# Side-chain changes in a minibinder for a Mitsuokella head-tail connector protein

The site on the phage gp6-like head-tail connector protein from Mitsuokella posed a problem of mixed chemistry. Its largely helical surface set aromatic and aliphatic side chains among charged and polar ones, so a binder had to cover nonpolar patches without leaving buried polar groups unpaired. The binder was a 79-residue miniprotein that met the site with a loop and two helices.

Target sequence: MALSVADIKLYLRIDNDVEDAMLQRLLAQADAYLAGAVDDFTLHCNTESFDKQADIVRAAIVAEMYNNRDCQEEKHQAFPYFIRSAIAQLQYSADDIDAEGSGGA

Starting binder sequence: NNDDNEGPSFGGMRPRQSRQIFAKMDLFRAKSYEISRLEKKLAAGEGDAAETRRQIADLKSEVDSLLRQLRSIKREAKN

The two are predicted to dock like this:
Amino acid sequence: MALSVADIKLYLRIDNDVEDAMLQRLLAQADAYLAGAVDDFTLHCNTESFDKQADIVRAAIVAEMYNNRDCQEEKHQAFPYFIRSAIAQLQYSADDIDAEGSGGA
Amino acid sequence: NNDDNEGPSFGGMRPRQSRQIFAKMDLFRAKSYEISRLEKKLAAGEGDAAETRRQIADLKSEVDSLLRQLRSIKREAKN
């Protein structure tokens, strides 16, 4: 199940609806980024444990983009280390799932 | 030490689990900003480069370890 705007607002401690449309766009952007960064991301999200781990990474990505929304500086900077590491760990989880499902024969 | 099921929940997790995740994510962000600050220090040629590189490596290792702990988080329920 994909992370909702309400979940993001809980994490970011936002108590109003003013930015809901922007948050929805950021969630969509986070999924698009992960789909390009993690092999077969959308398919692996059918596995509940992977999708729950992915929600944590989705939230981290959205929070980073949200926190930088007011920044007048470079927008093309790489994500902070913890996000890049979290994406790598998602890929490791995806590889583990593939190994189990493909059979270790 | 409120009830484990009290309060809002994140992405289908229990409320206590959600609060624990949020606290760790705040810590990750803080450590990553420190990594970025040290990387800028290194690029600027300030201070002892070898010590700065070691500080960066230690922070990265700590972040990786904490993220692996999140990956292992299991449901906690009052059943």

All structures and binding outcomes here were computed, not measured. Each design was built on the baseline, meaning the best design up to that point, and compared with it. All changes were to the binder.

## 1. Arg29Asp

Arg29, in helix 1, hydrogen-bonded to target Tyr11. In the Arg29Asp variant, the predicted interaction was greatly weakened, and the change was dropped. No reliable bound arrangement emerged. Aspartate was probably too short to reach Tyr11, and its charge may have been repelled by nearby target Glu64.

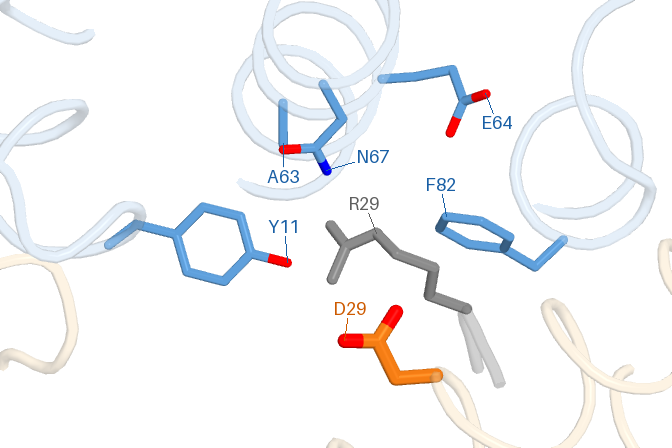
Arg29Asp laid onto the baseline pose, with the old side chain gray, the new one orange, and target residues including Tyr11, Glu64 and Phe82 blue. The close-ups each come from a single predicted structure, whose polar contacts are dashed; the discussion ignores those that don't recur across predictions.

## 2. Lys60Arg

Lys60, in helix 2, lay against target Tyr81. Predicted binding deteriorated sharply after Lys60Arg, so lysine stayed. The complex could not be modelled with confidence. Since the charge was conserved, the broader guanidinium group may have fitted poorly, but no contacts were available to confirm this.

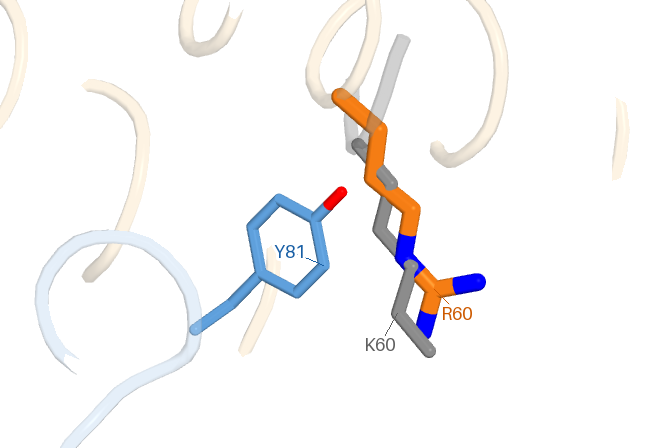
Lys60Arg beside target Tyr81.

## 3. Arg29Gln + Arg53Glu

Arg29 supplied the hydrogen bond to target Tyr11, while binder Arg53, in helix 2, had no consistent target contact. The pair gave a much worse predicted binder and was set aside. Its position on the target was uncertain, and the loss could not be assigned to either change.

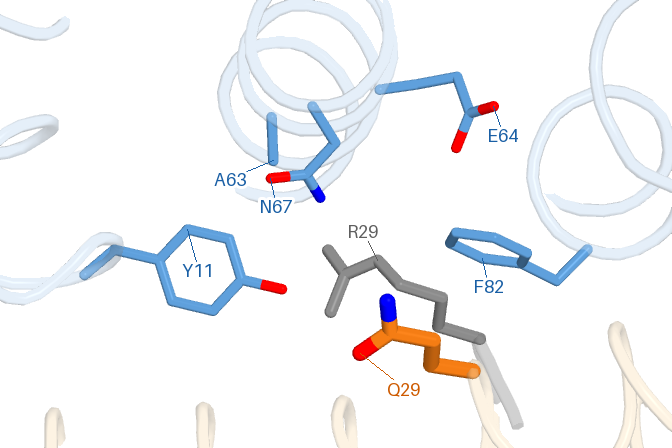
Arg29Gln laid onto the baseline pose, near target Tyr11, Glu64 and Phe82.

## 4. Phe22Met + Met25Ala

In helix 1, Phe22 rested on target Leu10 and Tyr11, and Met25 reached target Tyr11, Ile56, Ala59 and Ala60. With both changed, predicted binding moved steeply downward, and the baseline stood. No dependable complex resulted. Removing a ring and most of a long side chain plausibly left this nonpolar patch underfilled.

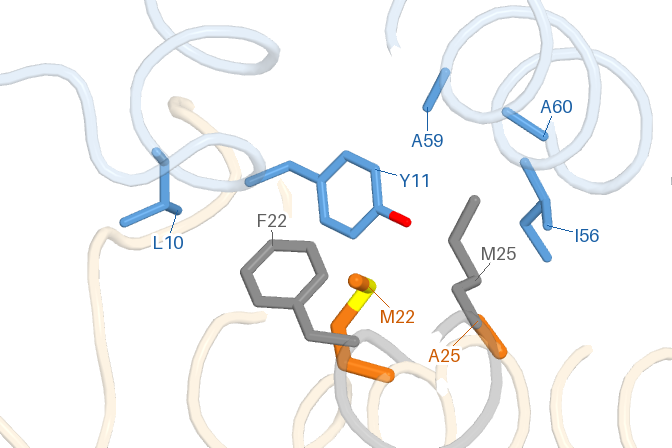
Phe22Met + Met25Ala laid onto the baseline pose, with target Leu10, Tyr11, Ile56, Ala59 and Ala60.

## 5. Lys60Trp + Leu70Trp

Lys60 contacted target Tyr81, and Leu70, further along helix 2, only grazed target Ile56. In the double tryptophan variant, modelled binding was far weaker than in the baseline, and neither change was kept. The binder found no well-defined placement. One or both indole rings may have been too bulky.

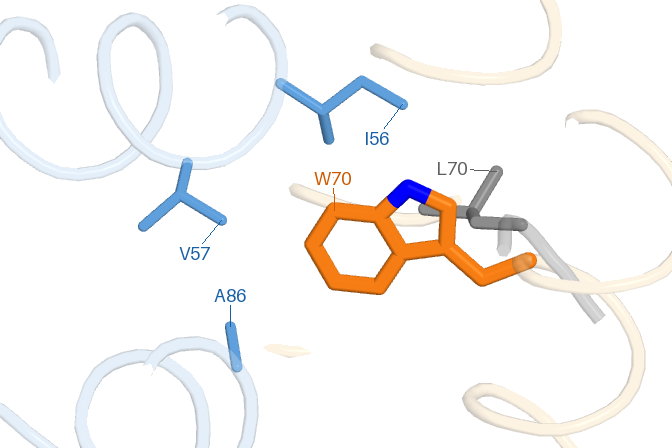
Leu70Trp with target Ile56, Val57 and Ala86.

## 6. Ser32Phe

Ser32, in helix 1, hydrogen-bonded to the backbone of target Phe82. The predicted effect of Ser32Phe was highly unfavorable, and serine was retained. Although the model gave no trustworthy contacts, the likely cause was the exchange of a small hydrogen-bonding group for a large ring close to the target's main chain.

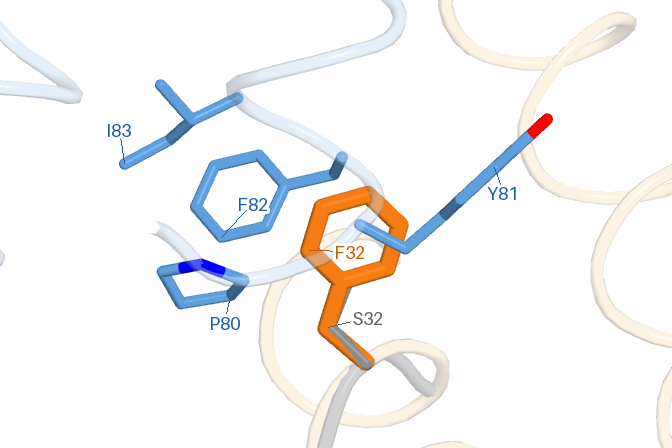
Ser32Phe laid onto the baseline pose, with target Pro80, Tyr81, Phe82 and Ile83.

## 7. Ile21Asn + Arg29Met

Ile21, in helix 1, leaned on target Ile56, and Arg29 bonded to target Tyr11. In this variant the predicted interaction was much weakened, leaving the baseline in place. The bound geometry was unresolved. Either a polar amide at a nonpolar contact or the loss of the hydrogen-bond donor at position 29 could have been responsible.

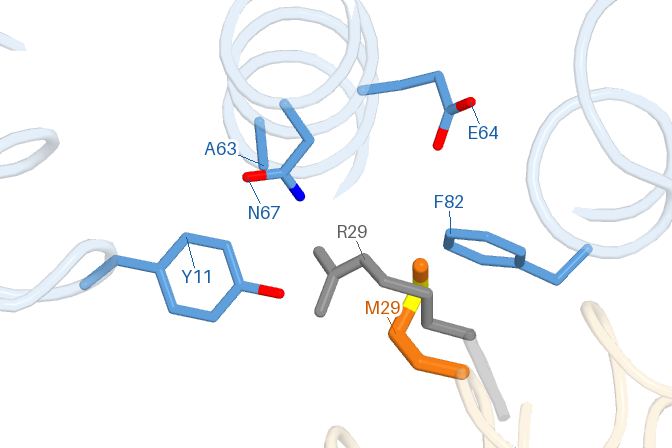
Arg29Met laid onto the baseline pose, near target Tyr11, Glu64 and Phe82.

## 8. Val63Ser + Arg71Lys

In helix 2, Val63 sat against target Tyr81 and Phe82, and Arg71 against target Gln53. Computed binding deteriorated severely, and the pair was discarded. No convincing complex was obtained. Serine would be a poor substitute for valine beside aromatic rings, though its effect was not separated from that of the lysine.

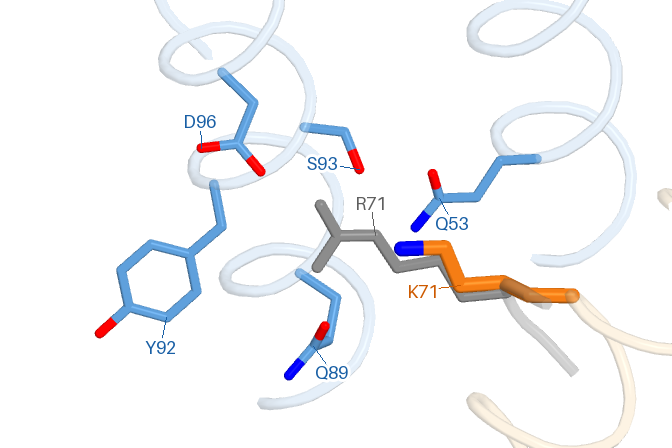
Arg71Lys with target Gln53, Gln89, Tyr92, Ser93 and Asp96.

## 9. Arg71Phe

Arg71 lay against target Gln53 without forming a salt bridge anywhere on the target. Arg71Phe gave a better predicted binder and became the baseline.

Phe71 contacted target Gln53, Ile56, Ala86 and Gln89, and its backbone hydrogen-bonded to Gln53. The ring probably filled this partly nonpolar space between target helices better than a flexible, charged chain. The gain came even though binder Met13 and Ile21 lost contact with target Ile56.

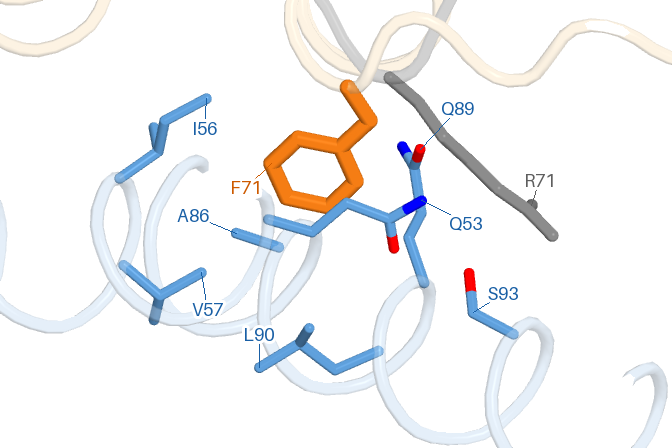
Arg71Phe among target Gln53, Ile56, Val57, Ala86, Gln89 and Leu90.

## 10. Met13Phe + Phe28Ile

Met13, in the loop, now had no lasting target contact, while Phe28, in helix 1, touched target Phe82. Predicted binding moved strongly upward, and both changes were carried forward.

Phe13 settled on target Lys52 and Ile56, and Ile28 kept the Phe82 contact. Binder Ser32 gained a hydrogen bond to the backbone of target Tyr81 and lost contact with target Pro80. Binder Tyr33 now touched and hydrogen-bonded to target Glu64. The new ring may have anchored the loop while the smaller residue at 28 let helix 1 seat more closely, but neither change was tested alone.

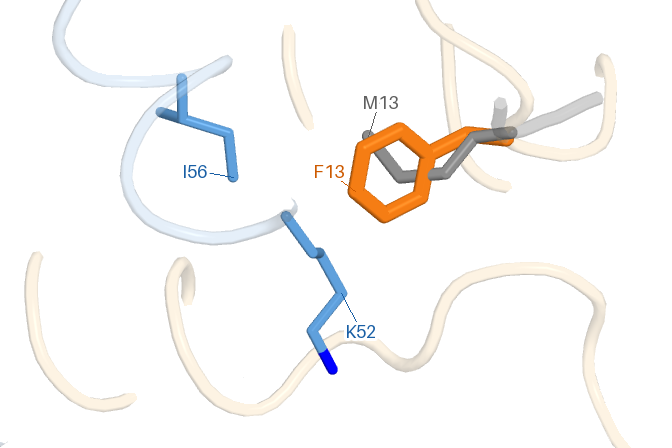
Met13Phe with target Lys52 and Ile56.

## 11. Lys74Ala + Lys78Ala

Neither lysine, near the end of helix 2, held a steady contact with the target. With both changed to alanine, modelled binding was stronger than in the baseline, and this design replaced it.

Ala74 fitted against target Lys52 and Gln53, and Ala78 against target Glu48 and Ser49. Binder Ala77 also reached Lys52, and Phe71 exchanged target Ile56 for Leu90. Small side chains that favor a helix probably allowed a closer approach, and removing positive charge near Lys52 may have helped.

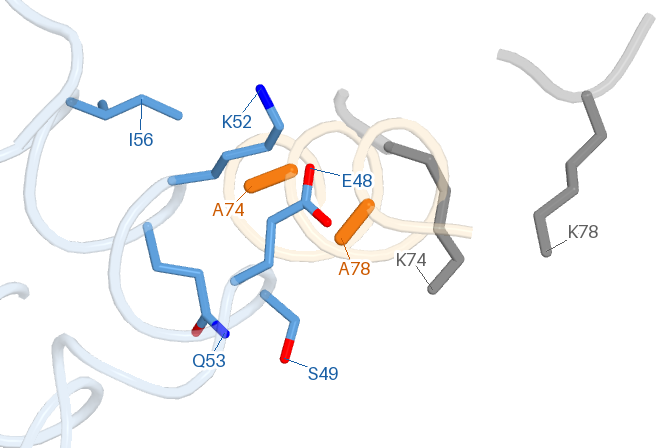
Lys74Ala + Lys78Ala, with the previous binder laid onto the new pose, beside target Glu48, Ser49, Lys52 and Gln53.

## 12. Leu67Val

Leu67, in helix 2, covered target Phe82, Ser85 and Ala86. The predicted effect of Leu67Val was about neutral, and leucine stayed. Val67 touched target Ala86 and Gln89, while the backbone of binder Gly12 gained a hydrogen bond to target Lys52. The position seemed to tolerate a smaller aliphatic residue, perhaps because new contacts offset those lost.

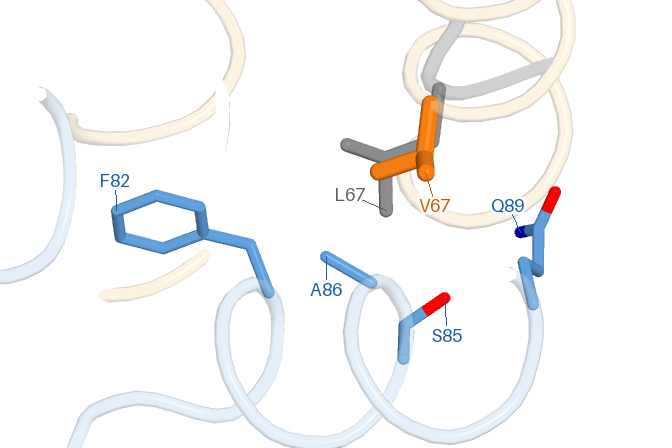
Leu67Val with target Phe82, Ser85, Ala86 and Gln89.

## 13. Phe10Val + Ile35Trp

Loop residue Phe10 nestled among target Leu3, Asp7 and Ala59, and Ile35, in helix 1, met target Tyr81. In this variant the predicted interaction was greatly weakened, and the baseline was retained.

Val10 reached only Asp7, while Trp35 stayed on Tyr81. Binder Ser32 lost its hydrogen bonds to the target backbone, and Tyr33 no longer lay against target Glu64. New contacts from Gly12 to target Lys52 and from Met25 to target Ala59 did not compensate. Valine probably underfilled its site, and tryptophan may have displaced helix 1, but their shares were unknown.

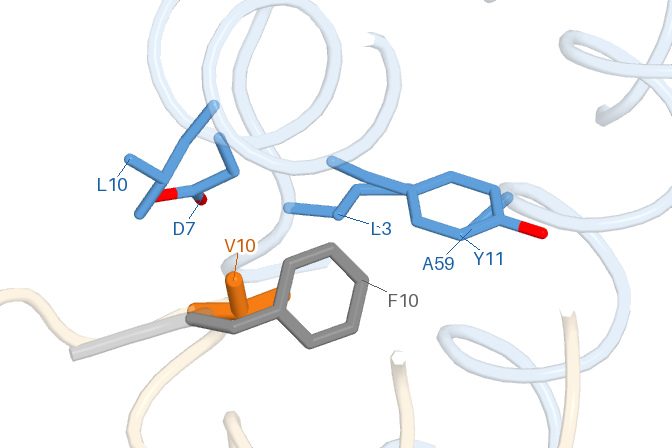
Phe10Val with target Leu3, Asp7, Leu10, Tyr11 and Ala59.

## 14. Ile28Leu + Arg29Gln

Both original residues touched target Phe82. Arg29 also hydrogen-bonded to target Tyr11 and by now formed a salt bridge with target Glu64. Predicted binding remained comparable after the changes, which were not adopted.

Leu28 and Gln29 stayed on Phe82, and glutamine preserved the Tyr11 bond. The salt bridge disappeared, as did the contacts of binder Tyr33 with target Glu64 and Pro80, suggesting that they were dispensable here. Arg29Gln had also been part of the large loss in design 3. The difference could reflect either its companion change or the more developed interface around it.

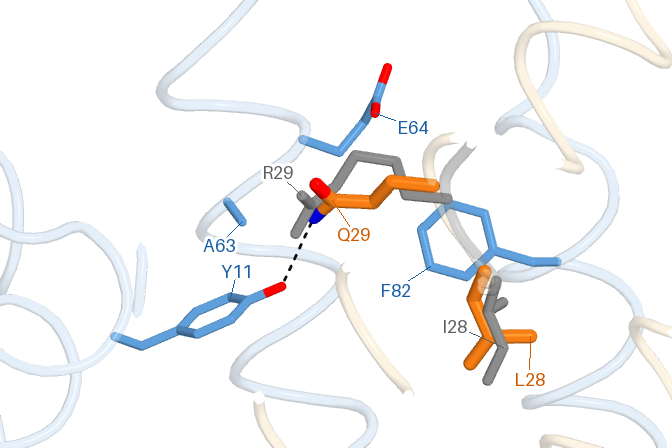
Ile28Leu + Arg29Gln with target Tyr11, Ala63, Glu64 and Phe82.

## 15. Phe22Ala + Arg29Ser

Phe22 covered target Leu10 and Tyr11, and Arg29 engaged target Tyr11, Glu64 and Phe82. Shortening both gave a worse predicted binder, which was not kept.

Ala22 merely brushed Tyr11, and Ser29 made no persistent contact. Binder Tyr33 stopped resting on target Glu64 and Pro80, although the Gly11 backbone gained a hydrogen bond to target Lys52. Both replacements were probably too short to hold the region around Tyr11.

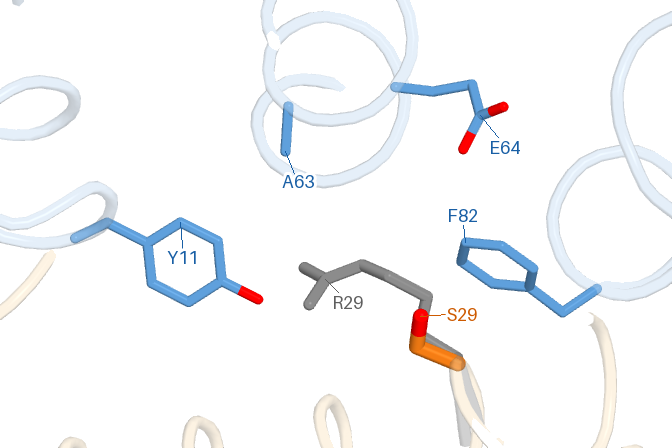
Arg29Ser with target Tyr11, Ala63, Glu64 and Phe82.

## 16. Gly11Arg + Arg29Phe

Gly11, in the loop, hydrogen-bonded through its backbone to target Asp7, while Arg29 held target Tyr11, Glu64 and Phe82. Predicted binding moved downward, and the baseline stood.

Arg11 kept the backbone bond, touched target Leu3 and Asp55, and formed salt bridges with target Asp51 and Asp55, but came close to the like charge of target Lys52. Phe29 lay on target Ala60, Ala63, Glu64 and Phe82 without arginine's polar bonds. Binder Phe13 and Ile21 lost contact with target Ile56. The added contacts apparently did not outweigh some combination of repulsion, lost packing and the missing Tyr11 bond.

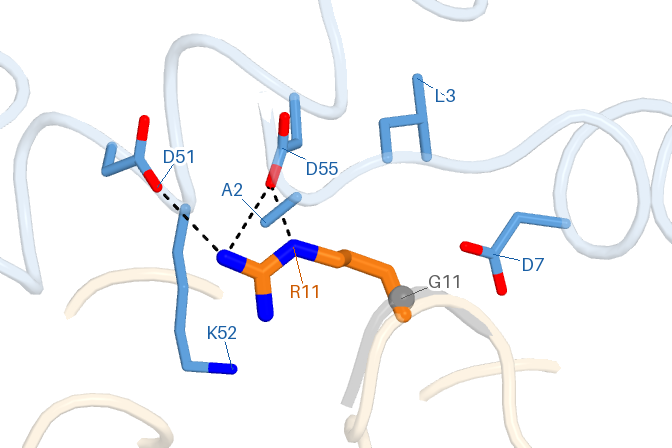
Gly11Arg with target Leu3, Asp7, Asp51, Lys52 and Asp55.

## 17. Phe22Asn + Ala77Leu

Phe22 lay on target Leu10 and Tyr11, and Ala77, in helix 2, on target Lys52. In this variant, modelled binding was weaker than in the baseline, and the changes were dropped.

Asn22 retained only Tyr11, and Leu77 hardly reached Lys52 despite its size. Binder Pro8 lost target Leu10 and Ile21 lost target Ile56, while Phe71 regained Ile56. As in design 15, removing the ring at 22 may have loosened the packing around Leu10, although leucine could also have contributed.

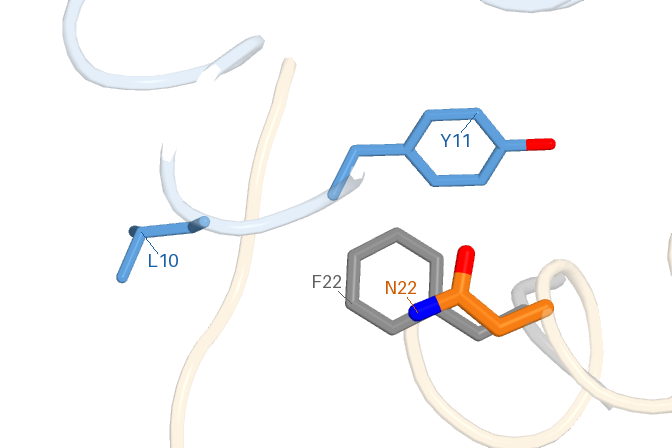
Phe22Asn with target Leu10 and Tyr11.

## The best design and what the predictions favored

Design 11 was the best overall. It carried Met13Phe + Phe28Ile + Arg71Phe + Lys74Ala + Lys78Ala, had a confidently modelled interface, and was predicted to bind far better than the starting binder.

Final binder sequence: NNDDNEGPSFGGFRPRQSRQIFAKMDLIRAKSYEISRLEKKLAAGEGDAAETRRQIADLKSEVDSLLRQLFSIAREAAN

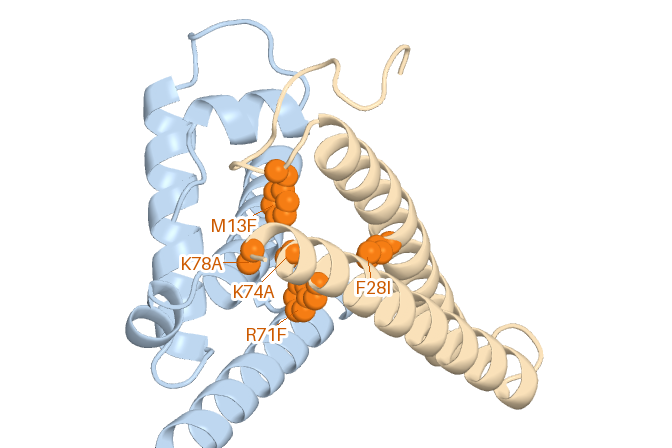
The whole final complex, with the target pale blue, the binder pale orange, and side chains that differ from the start as orange spheres.

The predictions favored aromatic binder residues at position 10 by target Leu3 and Ala59, at 13 by target Lys52 and Ile56, at 22 by target Leu10 and Tyr11, and at 71 by target Gln53, Val57 and Leu90. Of these, only position 71 was tested alone. Nonpolar binder residues at 21, 25, 28, 35, 63 and 67 completed the packing, with some latitude among aliphatic side chains at 28 and 67. Alanines at 74, 77 and 78 suited the close approach of helix 2.

Among the binder's polar positions, the predictions favored a small hydrogen-bonding residue at 32 against the target backbone, lysine over arginine at 60, and a side chain at 29 long enough to hydrogen-bond to target Tyr11. Arginine was the safest choice there, with glutamine tolerated in one setting. Binder Asp64 bonded to target Tyr81 and Ser85 but was never varied. The predictions argued against aspartate at 29 and a bulky ring at 32. On the weaker evidence of paired changes, they also disfavored shrinking the nonpolar residues at 10, 22 and 25, making 21 or 63 polar, and placing tryptophan at 35, 60 or 70.